# Side-chain swaps in a minibinder for a PglD N-terminal domain-containing protein

The target is a PglD N-terminal domain-containing protein from Listeriaceae.

Target sequence: MESLIIIGDGGHSKMVQNIVRESGTYRLTEVWDDKYPEPVARDGILYTSLDEKLQSLTQMDSDVAFFVAIGDNEIRKKIARTLALAGKKFAVIVHPTAFVEATVEIGEGSLVMAGSIVQANTVLGKHVIVNSGATVEHDISVGNFVHFAPGSVVTGGCTVADNVLIGAGSVVVPNISIGANVVVGAGSTLTRNLEEHSRKKTE

Starting minibinder, 70 residues: SEQDLREFRQLLENLREEVREEPSEPFEEIIDDFRFLMGTVAKSQEQYRRYEALNAPLAEELREERRRNQ

Co-folded model of the target and the binder:
Amino acid sequence: MESLIIIGDGGHSKMVQNIVRESGTYRLTEVWDDKYPEPVARDGILYTSLDEKLQSLTQMDSDVAFFVAIGDNEIRKKIARTLALAGKKFAVIVHPTAFVEATVEIGEGSLVMAGSIVQANTVLGKHVIVNSGATVEHDISVGNFVHFAPGSVVTGGCTVADNVLIGAGSVVVPNISIGANVVVGAGSTLTRNLEEHSRKKTE
Amino acid sequence: SEQDLREFRQLLENLREEVREEPSEPFEEIIDDFRFLMGTVAKSQEQYRRYEALNAPLAEELREERRRNQ
Repeated sequence: MESLIIIGDGGHSKMVQNIVRESGTYRLTEVWDDKYPEPVARDGILYTSLDEKLQSLTQMDSDVAFFVAIGDNEIRKKIARTLALAGKKFAVIVHPTAFVEATVEIGEGSLVMAGSIVQANTVLGKHVIVNSGATVEHDISVGNFVHFAPGSVVTGGCTVADNVLIGAGSVVVPNISIGANVVVGAGSTLTRNLEEHSRKKTE
Repeated sequence: SEQDLREFRQLLENLREEVREEPSEPFEEIIDDFRFLMGTVAKSQEQYRRYEALNAPLAEELREERRRNQ
């Protein structure tokens, strides 16, 4: 069983840690979060400072997988980039209750939460979050660092570029193109393409 | 040392890959994160200056390559 280091120990991370315990695919060995200025060992897991570990990252000689358990896209991107530049590899974490069809491709560092659906021929990039109960339909191309917030629905044939947030409970109609760095507000219905850096307001 | 050079070369290969695989990431932020890691590998100020001097031509090359592929 491959060893895993999780970055972050907030609410999002606690849910990810539970998935890891239930799945049995990885053995959680360390959690890095700056709330731990001194190392603490609990139940076979080492909790320690993120900042200190990042400074010694290139001196680590273990072949271990990483997972950045931080919901905020910008923070997740920065940490993931530092780890990638140091040559580290990333886990893919899928909740046992998620429905992921066989033809789906999932990039490293991505997370698929409880009750979510990812349909045929969809390609998820790196460090994507398909949050609880979200649906990503068939034939969708998804970039890196995209977050499908809880209960959101992106329907078939869409293209979602990098660093997009699809807000909780929002719905995207078929064949929509969403540019990079777009934020779709919670509860929105998106019926037309959005250009890079656009924001679709809630309601 | 020989091992230090191998580690630095590995970091350069990682940098090239990251720049290519993350086209929407701001180039300057990738470079800043790379400089952070290089600082953790360098054992002295002189070694750091040497690595920095090697980075400048590479950074310009990678920025230009990204612009062409845009």

All structures and binding outcomes here are computed predictions, not measurements.

## The first helix and the loops

Problem: Does swapping binder Leu15 to Trp strengthen the starting design's predicted hold on the target?

Solution: No, predicted binding gets weaker. Leu15, in the first helix, packs against target Leu85. With Trp, the complex cannot be modelled reliably, so the new contacts are unknown. The bulky ring may not fit where the two leucines meet.

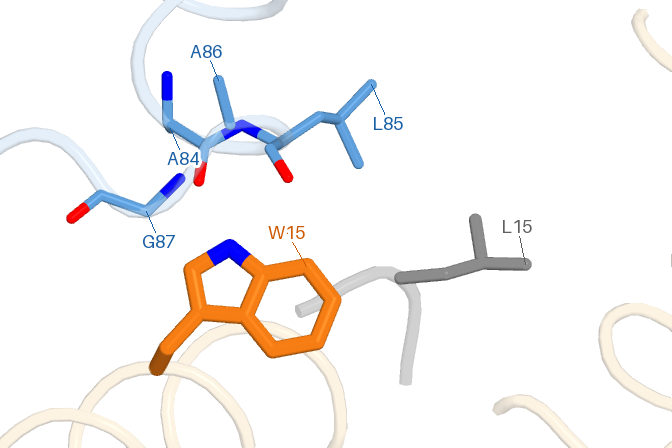
Binder Leu15 to Trp, overlaid on the earlier pose near target Ala84, Leu85 and Ala86, with the old side chain gray, the new one orange and target residues blue. Throughout, dashed lines are the polar contacts of just the one model drawn; a bond that most other predictions lack is treated as absent in the text.

Problem: Estimate whether binder Lys43 to Arg improves, impairs or maintains predicted binding.

Solution: It likely impairs it. This loop lysine has no consistent contact with the target, and Arg keeps its charge, yet the variant's placement becomes uncertain. The contacts offer no explanation.

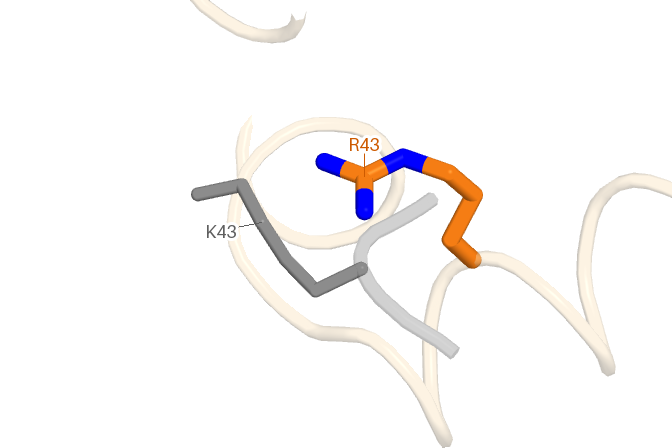
Binder Lys43 to Arg, overlaid on the earlier pose, with no target residue close enough to draw.

Problem: After Leu11 to Ile and Glu22 to Gln, is the binder expected to bind more or less avidly?

Solution: Apparently neither; predicted binding looks about the same. In the first helix, Ile11 only grazes the target, much as Leu11 does. Loop residue Glu22 hydrogen-bonds to target Asn144 but sits near the like charge of target Asp162. Neutral Gln22 bonds to target Arg81 instead, while binder Glu29 trades its salt bridge with Arg81 for a backbone hydrogen bond. Gains and losses may cancel, and the starting design remains the current lead.

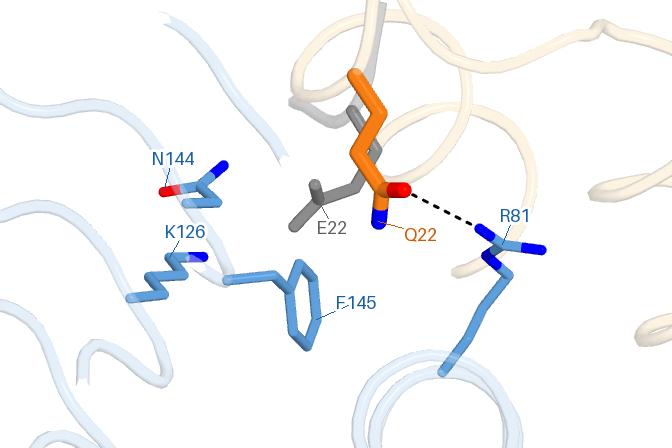
Binder Glu22 to Gln, with target Arg81, Lys126, Asn144 and Phe145.

## The second and third helices

Problem: Assume binder Phe36 to Leu is introduced. Is binding predicted to drop?

Solution: Yes, it is predicted to drop. From the second helix, Phe36 rests against target Leu54, Gln55 and Thr82. The Leu variant has no dependable bound arrangement. Leucine is hydrophobic too, but probably lacks the reach and broad face needed to cover this patch.

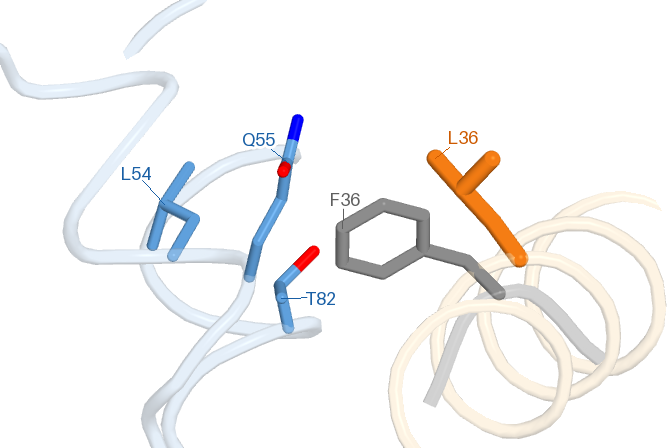
Binder Phe36 to Leu, with target Leu54, Gln55 and Thr82.

Problem: Classify the effect of binder Asn55 to Leu on predicted affinity: enhancing, neutral or detrimental?

Solution: Strongly enhancing, by prediction, and this variant becomes the current lead. Neither side chain at this third-helix position touches the target consistently, so contacts cannot account for the gain. Leucine favors helices more than asparagine does and might steady the binder's own fold.

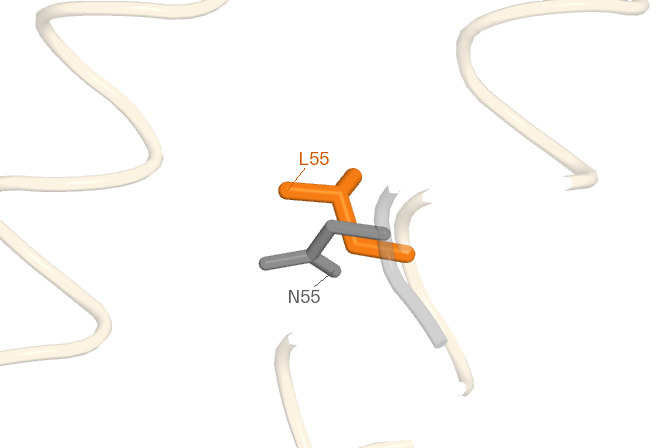
Binder Asn55 to Leu, with no target residue near enough to show.

Problem: Does combining binder Glu29 to Tyr with Asp33 to Tyr strengthen the modelled hold on the target?

Solution: No, predicted binding gets far weaker. These acids lie a turn apart on the second helix. Glu29 forms a salt bridge with target Arg81, and Asp33 with both Lys78 and Arg81. The variant cannot be placed with confidence. Removing two negative charges opposite a basic patch is a plausible cause, though neither swap can be blamed individually.

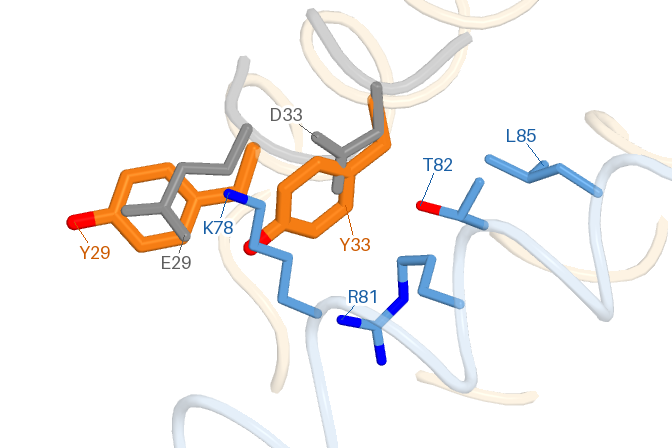
Binder Glu29 to Tyr and Asp33 to Tyr, with target Lys78, Arg81, Thr82 and Leu85.

## Around target Leu85 and the rims of the site

Problem: Estimate whether binder Leu11 to Gln improves, impairs or maintains predicted binding.

Solution: It likely impairs it severely. Leu11 only brushes target Leu85 and Ala86, yet with Gln the binder's position is in doubt. Since the variant containing Ile11 holds level, hydrophobic character seems to matter here, perhaps partly for packing the binder's own helices.

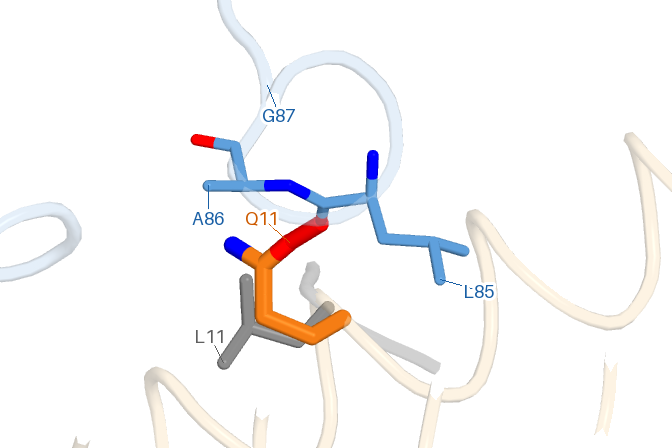
Binder Leu11 to Gln, with target Leu85, Ala86 and Gly87.

Problem: After Glu22 to Asn and Thr40 to His, is the binder expected to bind more or less avidly?

Solution: More avidly, the prediction suggests, and both swaps enter the current lead. On the second helix, Thr40 packs only against target Gln55. The larger His40 also lies against target Leu54 and Asp51, and hydrogen-bonds to Asp51, a natural partner for its polar ring. Asn22 gives up the hydrogen bond to target Asn144 but removes a negative charge near Asp162. Elsewhere, binder Glu7 gains a hydrogen bond to target Thr58, and binder Glu21 loses its salt bridge with target Lys126. Either swap, or both, could supply the benefit.

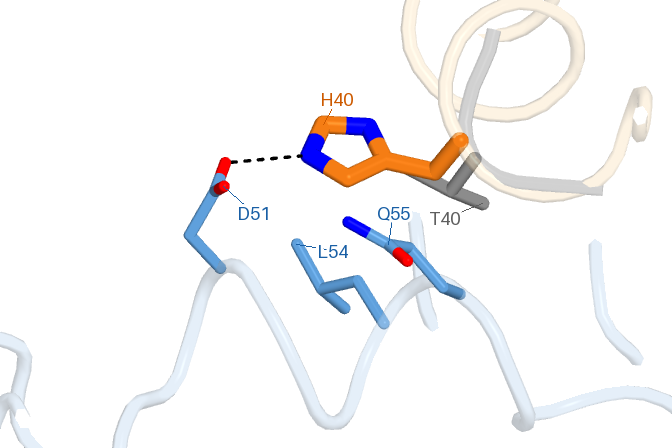
Binder Thr40 to His, with the old binder overlaid on the new pose beside target Asp51, Leu54 and Gln55.

Problem: Assume binder Leu37 to Met is introduced. Is binding predicted to drop?

Solution: Yes, a drop is predicted. Leu37, on the second helix, nestles against target Thr82, Leu85 and Ala86. Met37 keeps the last two but loses Thr82, and neighboring binder Phe36 loses target Leu54. Polar contacts also shift at the rims. Branched leucine probably fills this spot better than slender, flexible methionine.

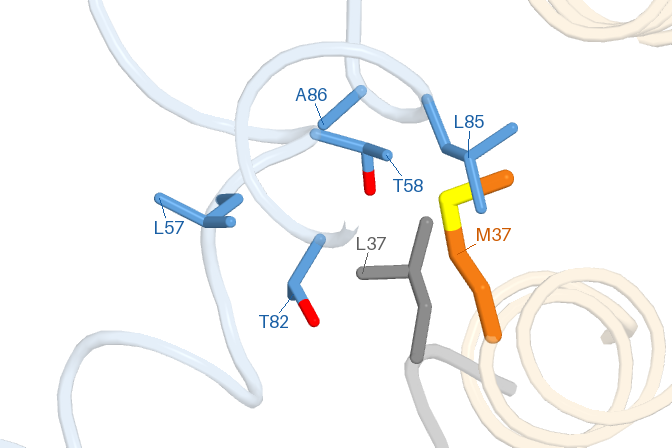
Binder Leu37 to Met, with target Thr82, Leu85 and Ala86.

Problem: Classify binder Asn14 to Leu together with Glu25 to Arg: enhancing, neutral or detrimental for predicted affinity?

Solution: Highly detrimental, as modelled. Asn14, in the first helix, packs on target Leu85 and hydrogen-bonds to its backbone. Leucine's side chain cannot make that bond, and it settles against target Ala86. Loop residue Glu25 forms salt bridges with target Lys77 and Arg81, whereas Arg25 brings a positive charge up against Arg81. Binder Leu15, Glu18 and Ile30 also lose packing. Both swaps look costly, but their shares cannot be separated.

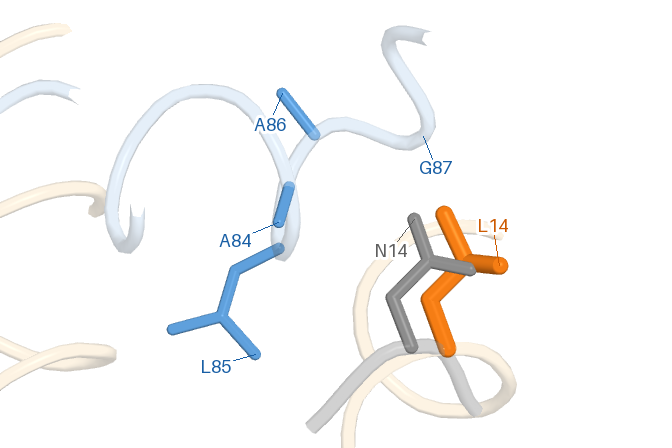
Binder Asn14 to Leu, with target Ala84, Leu85, Ala86 and Gly87.

## Along the target helix bearing Arg81

Problem: Does binder Glu18 to Tyr strengthen the predicted hold on the target?

Solution: Yes, it strengthens predicted binding, and Tyr18 joins the current lead. From the first helix, Glu18 packs against target Arg81 and Leu85 without forming a salt bridge. Tyr18 keeps both contacts and adds target Ala84; a flat ring probably suits this largely nonpolar surface better than a carboxylate. Nearby, binder Asn22 gains a hydrogen bond to target Lys126, while binder Glu25 gains one to target Asn144 and loses its salt bridge with Lys77.

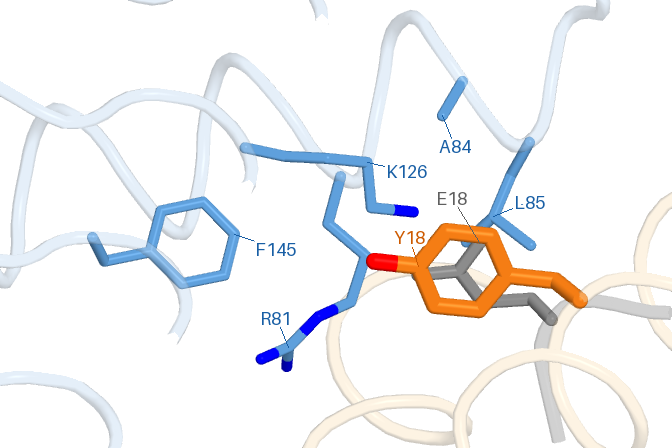
Binder Glu18 to Tyr, with target Arg81, Ala84, Leu85, Lys126 and Phe145.

Problem: Estimate whether binder Ile30 to Met improves, impairs or maintains predicted binding.

Solution: It likely impairs it greatly. Both side chains pack against target Arg81 from the second helix, so the direct contact explains little. Hydrogen bonds disappear elsewhere, from binder Glu7, Asn22 and Glu29 to target Thr58, Lys126 and Arg81, respectively. The stiffer isoleucine may help keep the binder in register.

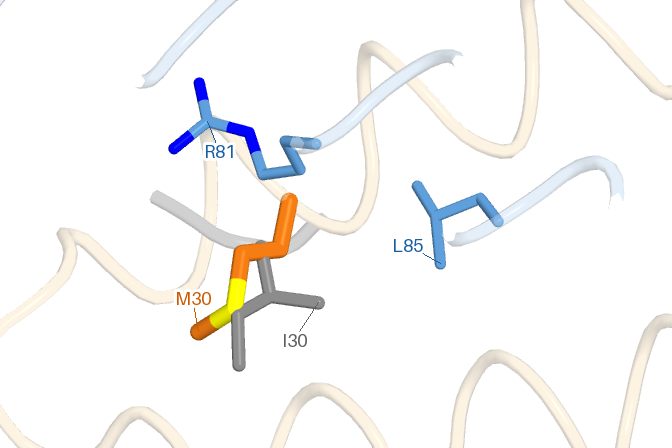
Binder Ile30 to Met, with target Arg81 and Leu85.

Problem: After Ser24 to Tyr and Phe36 to Leu, is the binder expected to bind more or less avidly?

Solution: Less avidly, according to the prediction. Loop residue Ser24 hydrogen-bonds to target Asp162, which Tyr24 scarcely reaches. Phe36 covers target Leu54, Lys78 and Thr82 in the current lead, while Leu36 makes no lasting contact. The leucine swap fares worse alone in the starting design, so it probably contributes here. The effect of Tyr24 by itself is unknown.

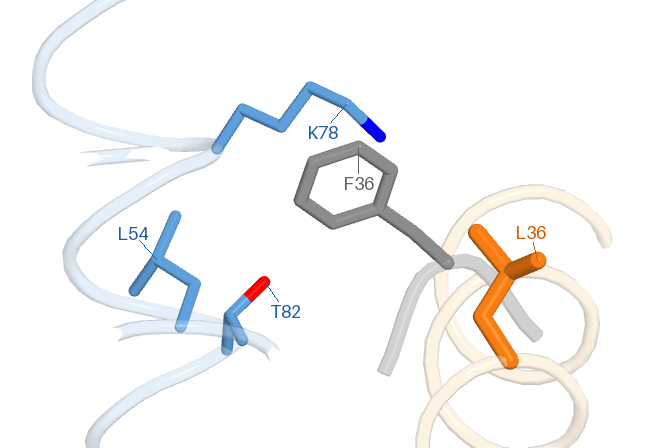
Binder Phe36 to Leu, with target Leu54, Lys78 and Thr82.

Problem: Assume binder Glu25 to Leu and Phe36 to His are introduced. Is binding predicted to drop?

Solution: Yes, it is predicted to drop sharply. Glu25 has a salt bridge with target Arg81 and a hydrogen bond to Asn144, and nonpolar Leu25 can make neither. His36 is aromatic, but smaller and more polar than Phe, and it loses steady contact with the target. The two losses may compound, although this variant cannot apportion them.

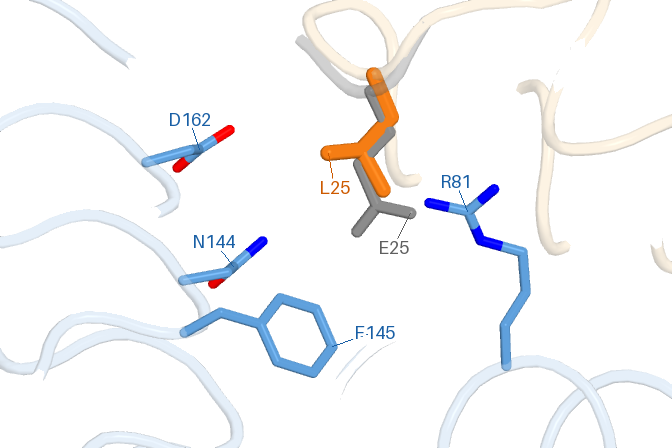
Binder Glu25 to Leu, with target Arg81, Asn144, Phe145 and Asp162.

Problem: Classify the effect of binder Tyr18 to Trp on predicted affinity: enhancing, neutral or detrimental?

Solution: Very detrimental, by prediction. Trp18 keeps target Arg81 and Ala84 and reaches Ala80 and Phe145, but lets go of Leu85, which both Glu and Tyr touch. The hydrogen bonds from binder Glu7, Asn22 and Glu25 to target Thr58, Lys126 and Asn144 vanish, although other polar contacts form. The larger ring may nudge the binder out of its preferred seat.

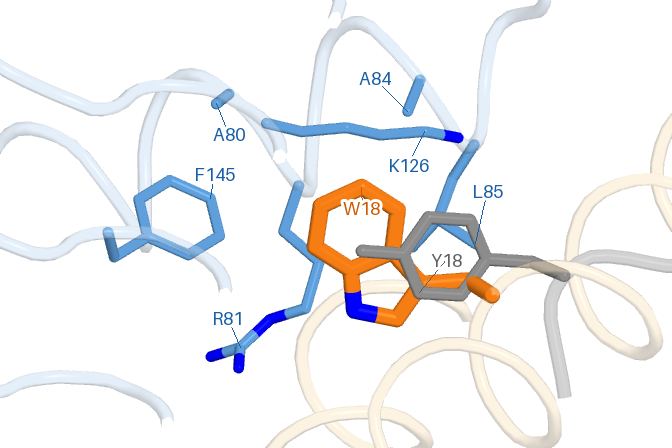
Binder Tyr18 to Trp, with target Ala80, Arg81, Ala84, Leu85 and Phe145.

Problem: Does binder Leu11 to Ala strengthen the modelled hold on the target?

Solution: No, predicted binding weakens. In the current lead, Leu11 packs against target Thr58 and Ala86, whereas Ala11 merely skims Leu85. Taken with the Ile and Gln variants, this suggests that the position needs both size and hydrophobicity.

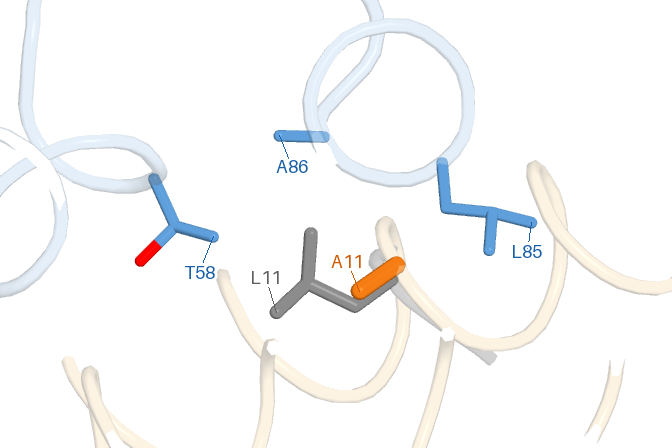
Binder Leu11 to Ala, with target Thr58, Leu85 and Ala86.

## What the target wants

The best design carries Glu18 to Tyr, Glu22 to Asn, Thr40 to His and Asn55 to Leu. Its interface is modelled with confidence, and it is predicted to bind far better than the starting design.

Final sequence: SEQDLREFRQLLENLREYVRENPSEPFEEIIDDFRFLMGHVAKSQEQYRRYEALLAPLAEELREERRRNQ

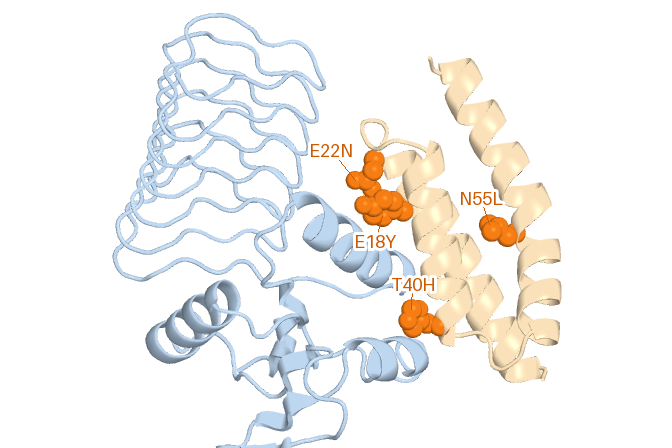
The final complex, with the target pale blue, the binder pale orange and the side chains that differ from the start as orange spheres.

The predictions favor a closely fitted hydrophobic surface around target Thr82, Leu85 and Ala86, supplied by binder Leu11, Leu15, Phe34 and Leu37, with Asn14 bonding to the Leu85 backbone. They favor Tyr at binder position 18, branched Ile at 30 against target Arg81, and the full Phe ring at 36.

Opposite target Lys77, Lys78 and Arg81, they favor keeping acids at binder positions 25, 29 and 33, though the evidence comes from paired swaps. At the rims, the favored design pairs binder His40 with target Asp51 and has small polar residues at 22 and 24, facing target Lys126 and Asp162. Away from the interface, Leu at binder position 55 brings a large predicted gain.

The predictions disfavor Trp at binder positions 15 and 18, Met at 30 and 37, small or polar residues at 11, and, for unclear reasons, Arg at 43. Variants that strip negative charge from opposite the target's basic patch also fare poorly.